# Mutating a minibinder against a DUF6879 protein

The target is a DUF6879 domain-containing protein from Actinomycetota.

Target sequence: MTLLTGGDFFDLFRTFHHTAYRLEVRESYYEKEQLSQFLAGEQVDLSYMEPWLALMVQLRVAGKRVERIRVVSRPYSDYTRYGLWLCQYNIRAGEDIRYLDREDAAGLPDHDYWLLDSSRLYIVRFTETDELLGAEPVDDAATVVQHGYWRDAAWHHAIPYGEHLKVAGVAVEHPTSA

Starting binder sequence: MSEEQKKKLLEYLKELDKEFGDEEYEEFLEKVEEGFKDPDFSFQDFFDVLSDFAEEHKGFWSIVLIISFFFLENFQ

Folding the sequences together gives this model.
């Protein structure tokens, strides 16, 4: 099937009216250069995120909600530690991001997805090396409804980012620009 | 946007001009000032002007983010 990629995928987030929900279930995502910088204690180059974060702020100002659940394993992998540090920028931009331990996620699907306005479903596809392939639109109504139920179940049990940091004892003390 | 909001935003944008004061930024600032003459100029109209300049000037996205954070911190 045809996958939405690049600008077509990005532009989805200009079309919804109320909410965009993402489930993130993979252990890692391809950010090899940034992860390497993080692990070496270097300043991490986040310039690639600037268009996304600016869009998130615009959506927040417009009264729209962008929600994410990140499913994580314990003990934390290097990627997860990097992701917990990185998340502060998403939060500042207005994204509502919550964490769910994988042991508590057993009934959720094992694929990433975006659900826009509880009605437009996009399965996010990746290579075996965690590189984004694109977003596959799903038109089947029963499948869309099921993913809405999965969102509802997961969202109310996931722990908001700030609370998760306190419980996990994870510091966001990496020396990077604000 | 209220006149108070326009004043506050414009004051901030002019402070950034001191740090980023190139021709491209000043052109953006002129477009904003012209838009503010319309009493119905909205937050969305402002972000449209900002996005248009960002699309024409690839290095402008970092400035877009800085301005966007100012908006979120001061106008929600």
């Amino acid at each position: 099937m045809t996958l939405l990629t690049g600008g077509d995928f990005f532009d989805l987030f200009r079309t919804f009216h109320h909410t965009a929900y993402r489930l993130e279930v993979r252990e890692s995502y391809y950010e090899k250069e940034q992860l390497s910088q993080f692990l070496a204690g270097e300043q991490v180059d986040l310039s690639y995120m600037e268009p996304w974060l600016a869009l998130m702020v615009q959506l927040r100002v417009a009264g729209k909600r962008v929600e994410r659940i990140r499913v994580v394993s314990r003990p934390y992998s290097d990627y997860t530690r990097y992701g917990l540090w990185l998340c502060q920028y998403n939060i500042r931009a207005g994204e509502d991001i919550r964490y769910l331990d994988r042991e508590d996620a057993a009934g959720l699907p094992d694929h990433d997805y975006w659900l826009l306005d509880s009605s437009r479903l996009y399965i996010v596809r990746f290579t075996e090396t965690d590189e984004l392939l694109g977003a596959e639109p799903v038109d089947d109504a029963a499948t869309v409804v099921q993913h809405g139920y999965w969102r509802d179940a997961a969202w109310h049990h996931a722990i908001p980012y700030g609370e998760h940091l306190k419980v996990a004892g994870v510091a966001v003390e990496h020396p990077t620009s604000a | 946007m209220s006149e108070e909001q326009k004043k506050k935003l414009l004051e901030y944008l002019k402070e950034l001009d001191k740090e980023f004061g190139d021709e491209e930024y000043e052109e953006f600032l002129e477009k904003v000032e012209e838009g503010f003459k319309d009493p119905d100029f909205s937050f969305q109209d402002f972000f449209d002007v900002l996005s248009d300049f960002a699309e024409e000037h690839k290095g402008f996205w970092s400035i877009v983010l800085i301005i966007s954070f100012f908006f979120l911190e001061n106008f929600q």

All structures and changes in binding described here are computed predictions, not measurements.

## Helix 4 and its neighbors

Is predicted binding up, down or flat with the binder mutations W61Y, F69V and Q76P? Down. In the starting design, our incumbent, W61 lies against target P51 and A54, and F69 against target V57, R92 and A93. Shrinking both may uncover that surface, but this candidate cannot be placed reliably, so its contacts are unknown.

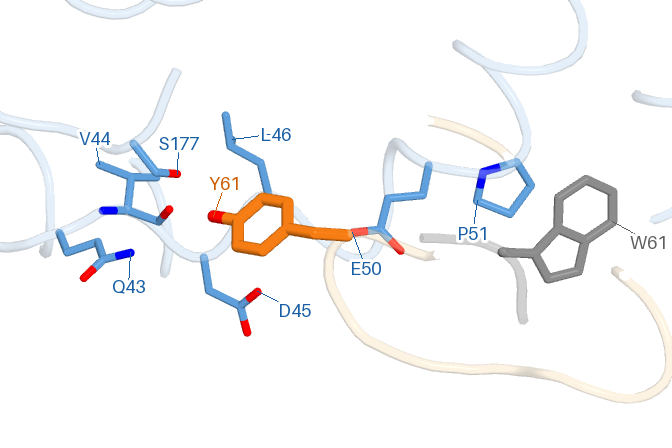
W61Y overlaid on the earlier pose near target E50 and P51, with the old side chain gray, the new one orange and target residues blue. In every panel, a dashed line is a polar contact in that particular model; the description keeps to bonds found in a majority of the models.

In which direction do G35K, F41Y and S62I push modelled binding? Downward. Of the original residues, only S62 has a steady contact, a backbone hydrogen bond with target E50. Isoleucine may crowd that spot, though the new arrangement is uncertain.

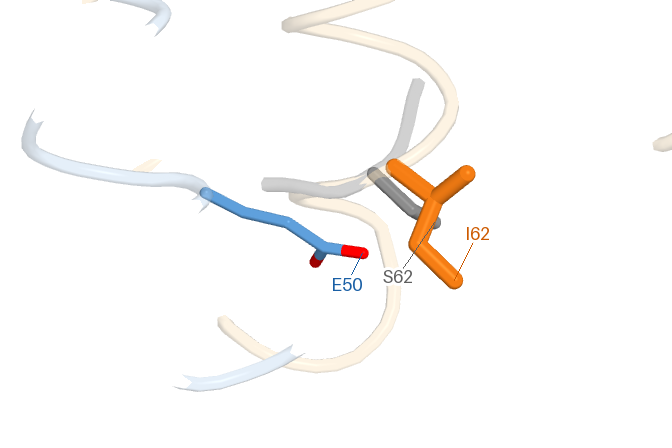
S62I overlaid on the earlier pose beside target E50.

After F43L, L65K and E73D, how well is the binder expected to bind? Probably less well than before. Binder L65 nestles among target E50, L53 and A54, where lysine might have to bury its charge. No dependable complex emerges to confirm this.

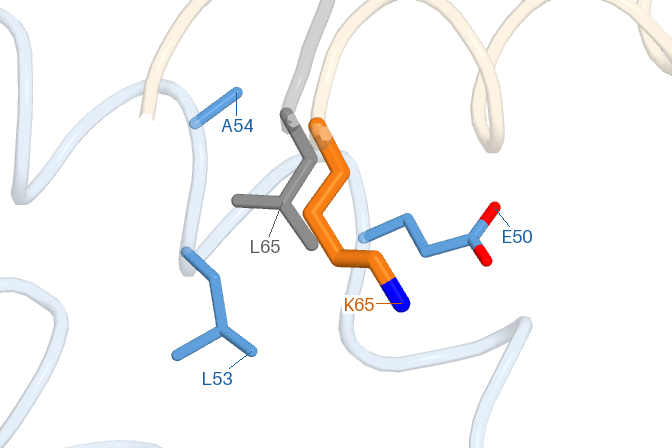
L65K with target E50, L53 and A54.

Do F43Y, S68W and F69K leave computed binding up, down or flat? Down. Binder S68 and F69 both meet target V57, and F43 meets target V61. The candidate's placement is unclear, but extra bulk and polarity may suit these valines poorly.

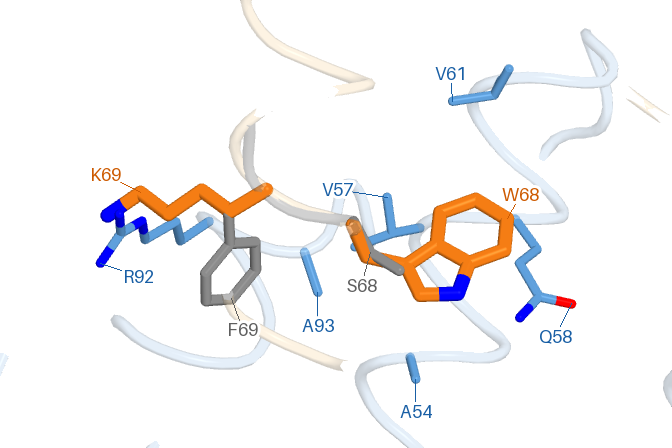
S68W and F69K overlaid on the earlier pose near target V57, R92 and A93.

Which way do S51T, F71H and E73D move predicted binding? Downward. Binder F71 rests on target V61, while E73 forms a salt bridge with target R92. Histidine is more polar and aspartate has less reach, possible costs that the uncertain model cannot separate.

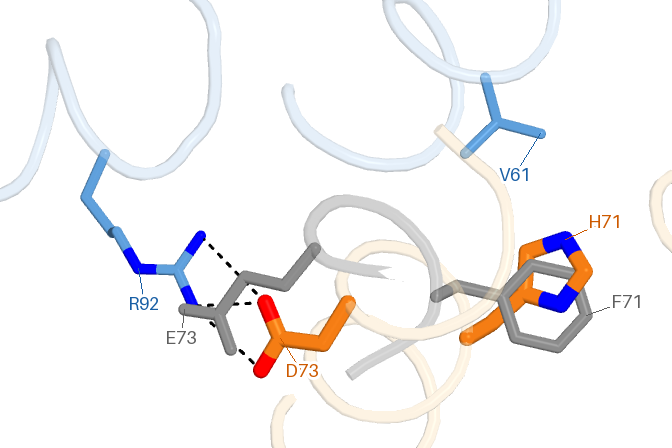
F71H and E73D with target V61 and R92.

With F47Y, L65M and E73Q, how well does the modelled binder hold on? Probably less well. Glutamine removes the charge that pairs with target R92, and the other mutations alter nonpolar contacts. Where the new side chains settle is unresolved.

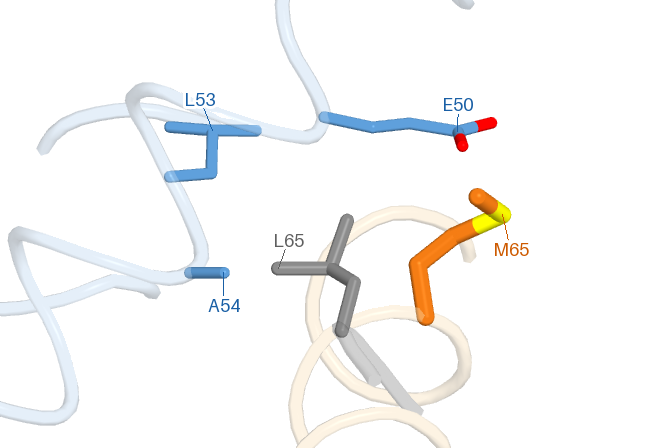
L65M beside target E50, L53 and A54.

Up, down or flat: what is the binding prediction for V64T, F69D and F71I? Down. Binder V64 only grazes target A54, whereas F69 covers target V57, R92 and A93. Trading that ring for a charge is a plausible cause, though there is no trustworthy structure to check.

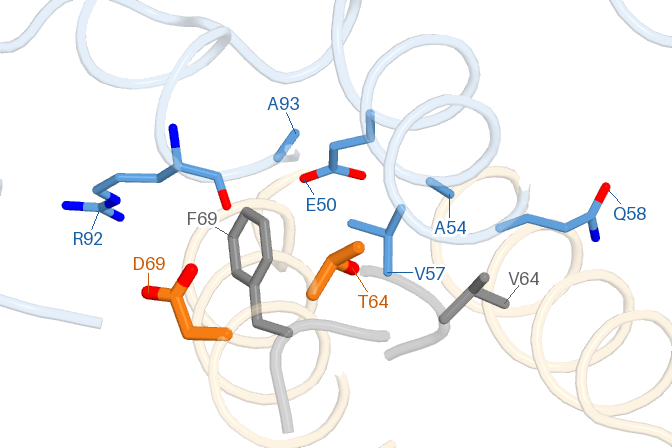
F69D and V64T near target A54, V57, R92 and A93.

Where do F47W, F69I and F71Y send computed binding? Downward. Binder F47 and F71 share target V61, and larger rings may fit poorly there, while position 69 again loses its ring. The model finds no convincing fit.

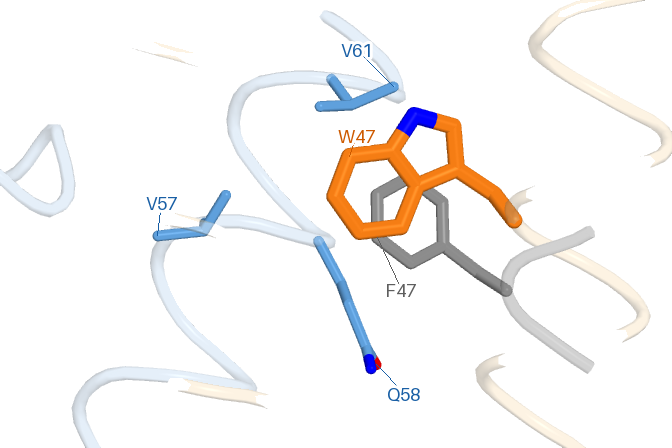
F47W with target V57, Q58 and V61.

How well is a candidate with F47Y, L65V and F69Y predicted to bind? Probably less well than the incumbent. Its contacts are undetermined, but two added hydroxyls may lack partners, and valine may fall short of target L53 and A54.

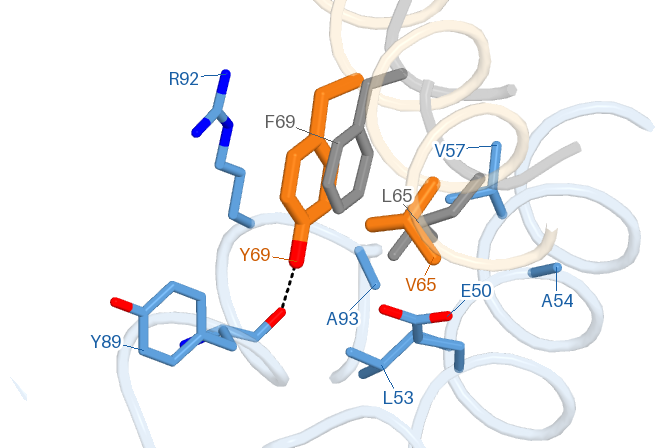
F69Y and L65V near target L53, A54, V57, Y89 and R92.

Is modelled binding up, down or flat after S62D, E73I and Q76S? Down, so the starting design remains the incumbent. Aspartate could repel target E50, and isoleucine cannot form a salt bridge with target R92. Both explanations rest on the old contacts, since the new placement is unreliable.

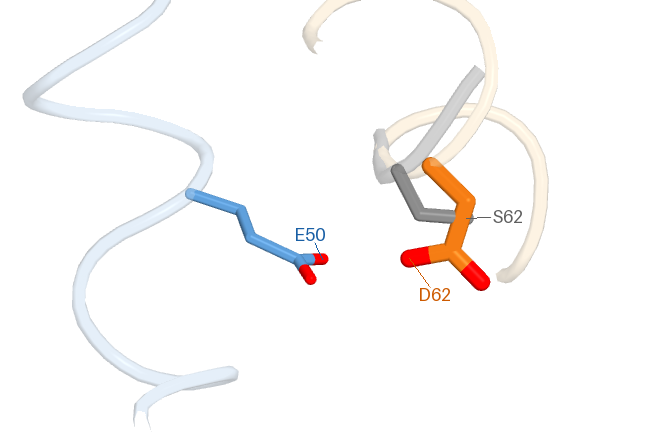
S62D overlaid on the earlier pose next to target E50.

## Helix 3 opposite target L55 and Q58

In which direction do E33K, S51F and E56K push predicted binding? Sharply upward, and all three enter the new incumbent. Binder S51 hardly reaches target Q58, but F51 lies against target R14, A54, L55 and Q58. Neither lysine makes a lasting contact, so the ring probably helps by covering unused surface, although it is never tested alone.

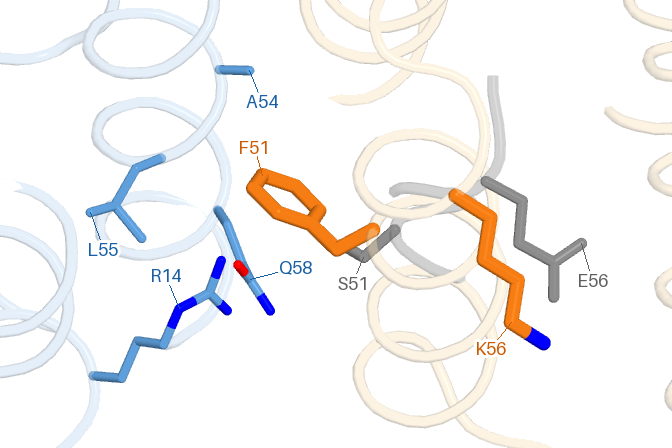
S51F and E56K with target R14, A54, L55 and Q58.

After F51Y, L65W and E73D, how well is the binder expected to bind? Probably far less well. The candidate has no well-defined position on the target. A hydroxyl near target L55, a bulky ring near target L53 and a shorter reach toward target R92 could each contribute.

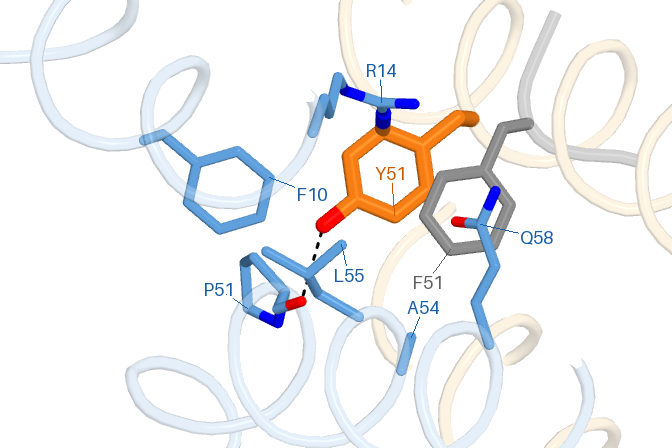
F51Y among target F10, R14, A54, L55 and Q58.

## Around target V57 and V61

Do F20Y, F43L and F75L leave computed binding up, down or flat? Up, and this candidate becomes the incumbent. Binder L43 touches target V61 as F43 does, and positions 20 and 75 have no steady contact before or after. These contacts do not explain the gain.

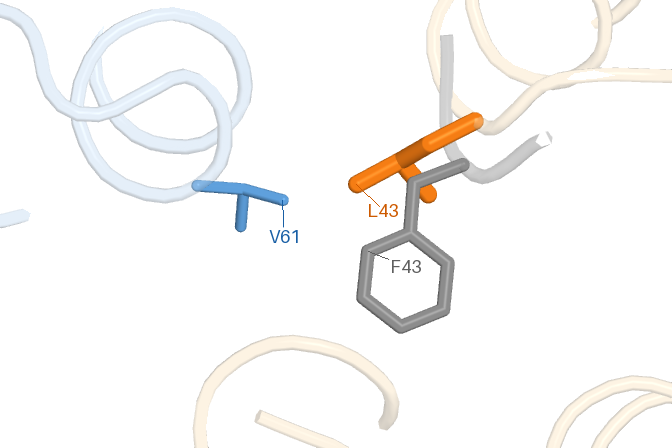
F43L beside target V61.

Which way do L43F, F69L and Q76S move predicted binding? Steeply downward. Binder L69 keeps target V57 and R92 but loses A93, and S76 lacks the hydrogen bond that the incumbent's Q76 makes to the backbone of target V61. Binder F51 also parts from target F10. These losses appear to outweigh F43 reaching target A62 and S62 gaining a hydrogen bond to target E50.

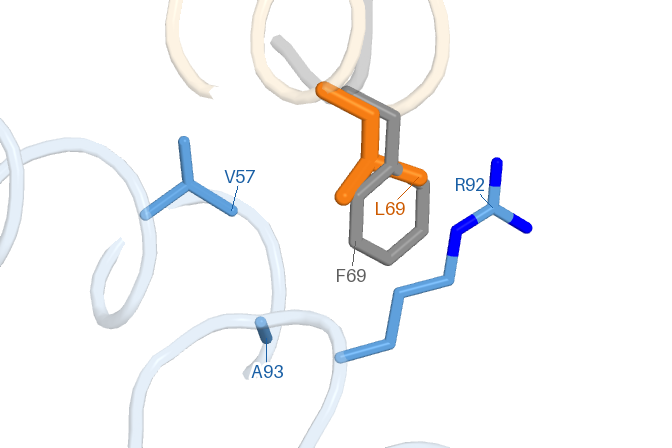
F69L with target V57, R92 and A93.

With G35K, F46L and F71I, how well does the modelled binder hold on? Probably far better, and all three mutations are kept. Positions 35 and 46 make no steady contact, I71 only brushes the target V61 that F71 rests on, and F51 loses target F10. However, the unmutated binder residue Q44 now hydrogen-bonds to the backbone and side chain of target Q58 and touches target A62, suggesting an indirect gain through repacking. G35K and F71I each appear in an earlier losing candidate, so a group's result need not apply to every member.

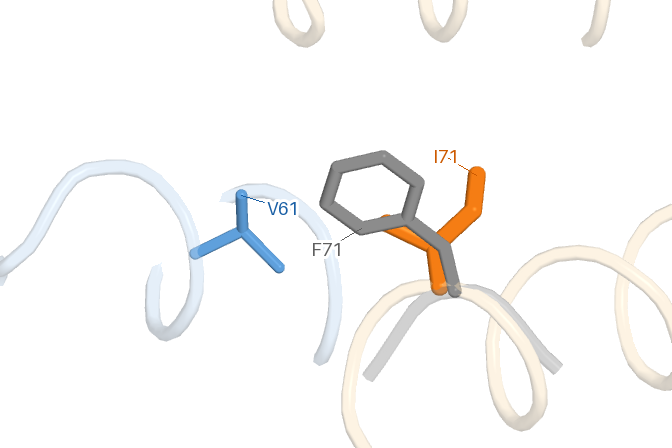
F71I next to target V61.

Up, down or flat: how do F51L, E55D and L72A affect predicted binding? Far down, and the incumbent stays. Binder L51 keeps target Q58 but loses A54 and L55. L72 fits against target V57, R60, V61 and A93, whereas alanine only skims the first three. Position 55 has no steady contact either way, and binder Q44 loses its bond to the backbone of target Q58. The smaller side chains probably leave gaps.

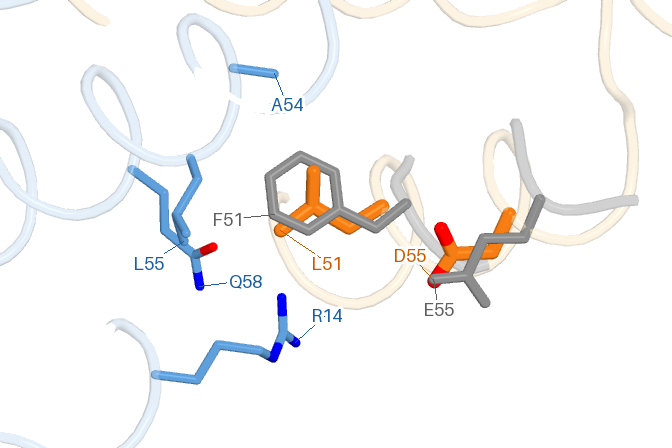
F51L and E55D with target R14, A54, L55 and Q58.

## The whole interface

Which design comes out best? The one carrying F20Y, E33K, G35K, F43L, F46L, S51F, E56K, F71I and F75L. It is predicted to bind far better than the start, with a confidently modelled interface.

Final binder sequence: MSEEQKKKLLEYLKELDKEYGDEEYEEFLEKVKEKFKDPDFSLQDLFDVLFDFAEKHKGFWSIVLIISFFILENLQ

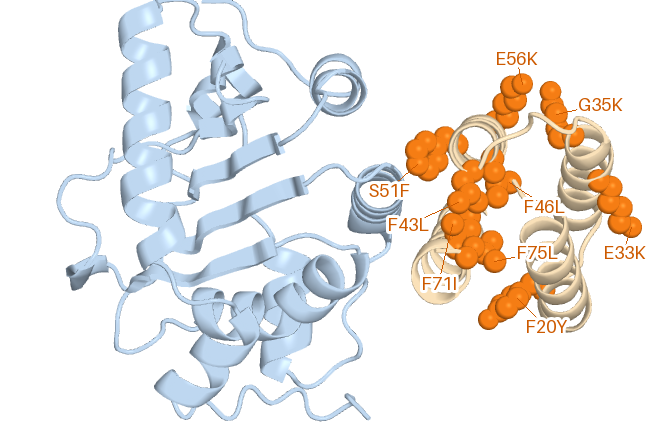
The final complex, with the target pale blue, the binder pale orange and side chains that differ from the start as orange spheres.

What does this target want from a binder? The predictions favor broad hydrophobic coverage of the target helix from E50 to A62, extending to target R92 and A93. Binder helix 3 supplies L43, F47 and F51, while helix 4 supplies W61, L65, F69 and L72, with a small S68 against target V57. Polar binder residues complete the fit: Q44 bonds with target Q58, S62 with target E50, and E73 with target R92.

Because the mutations come in groups, preferences at single positions remain inferences. The predictions favor phenylalanine at binder positions 47, 51 and 69, leucine at 65 and 72, and glutamate at 73, while 43 and 71 can accept smaller aliphatic residues. They disfavor candidates that put charge at 65 or 69, shrink 51, 69 or 72, add hydroxyls to the contacting phenylalanines, or shorten or neutralize the partner of target R92.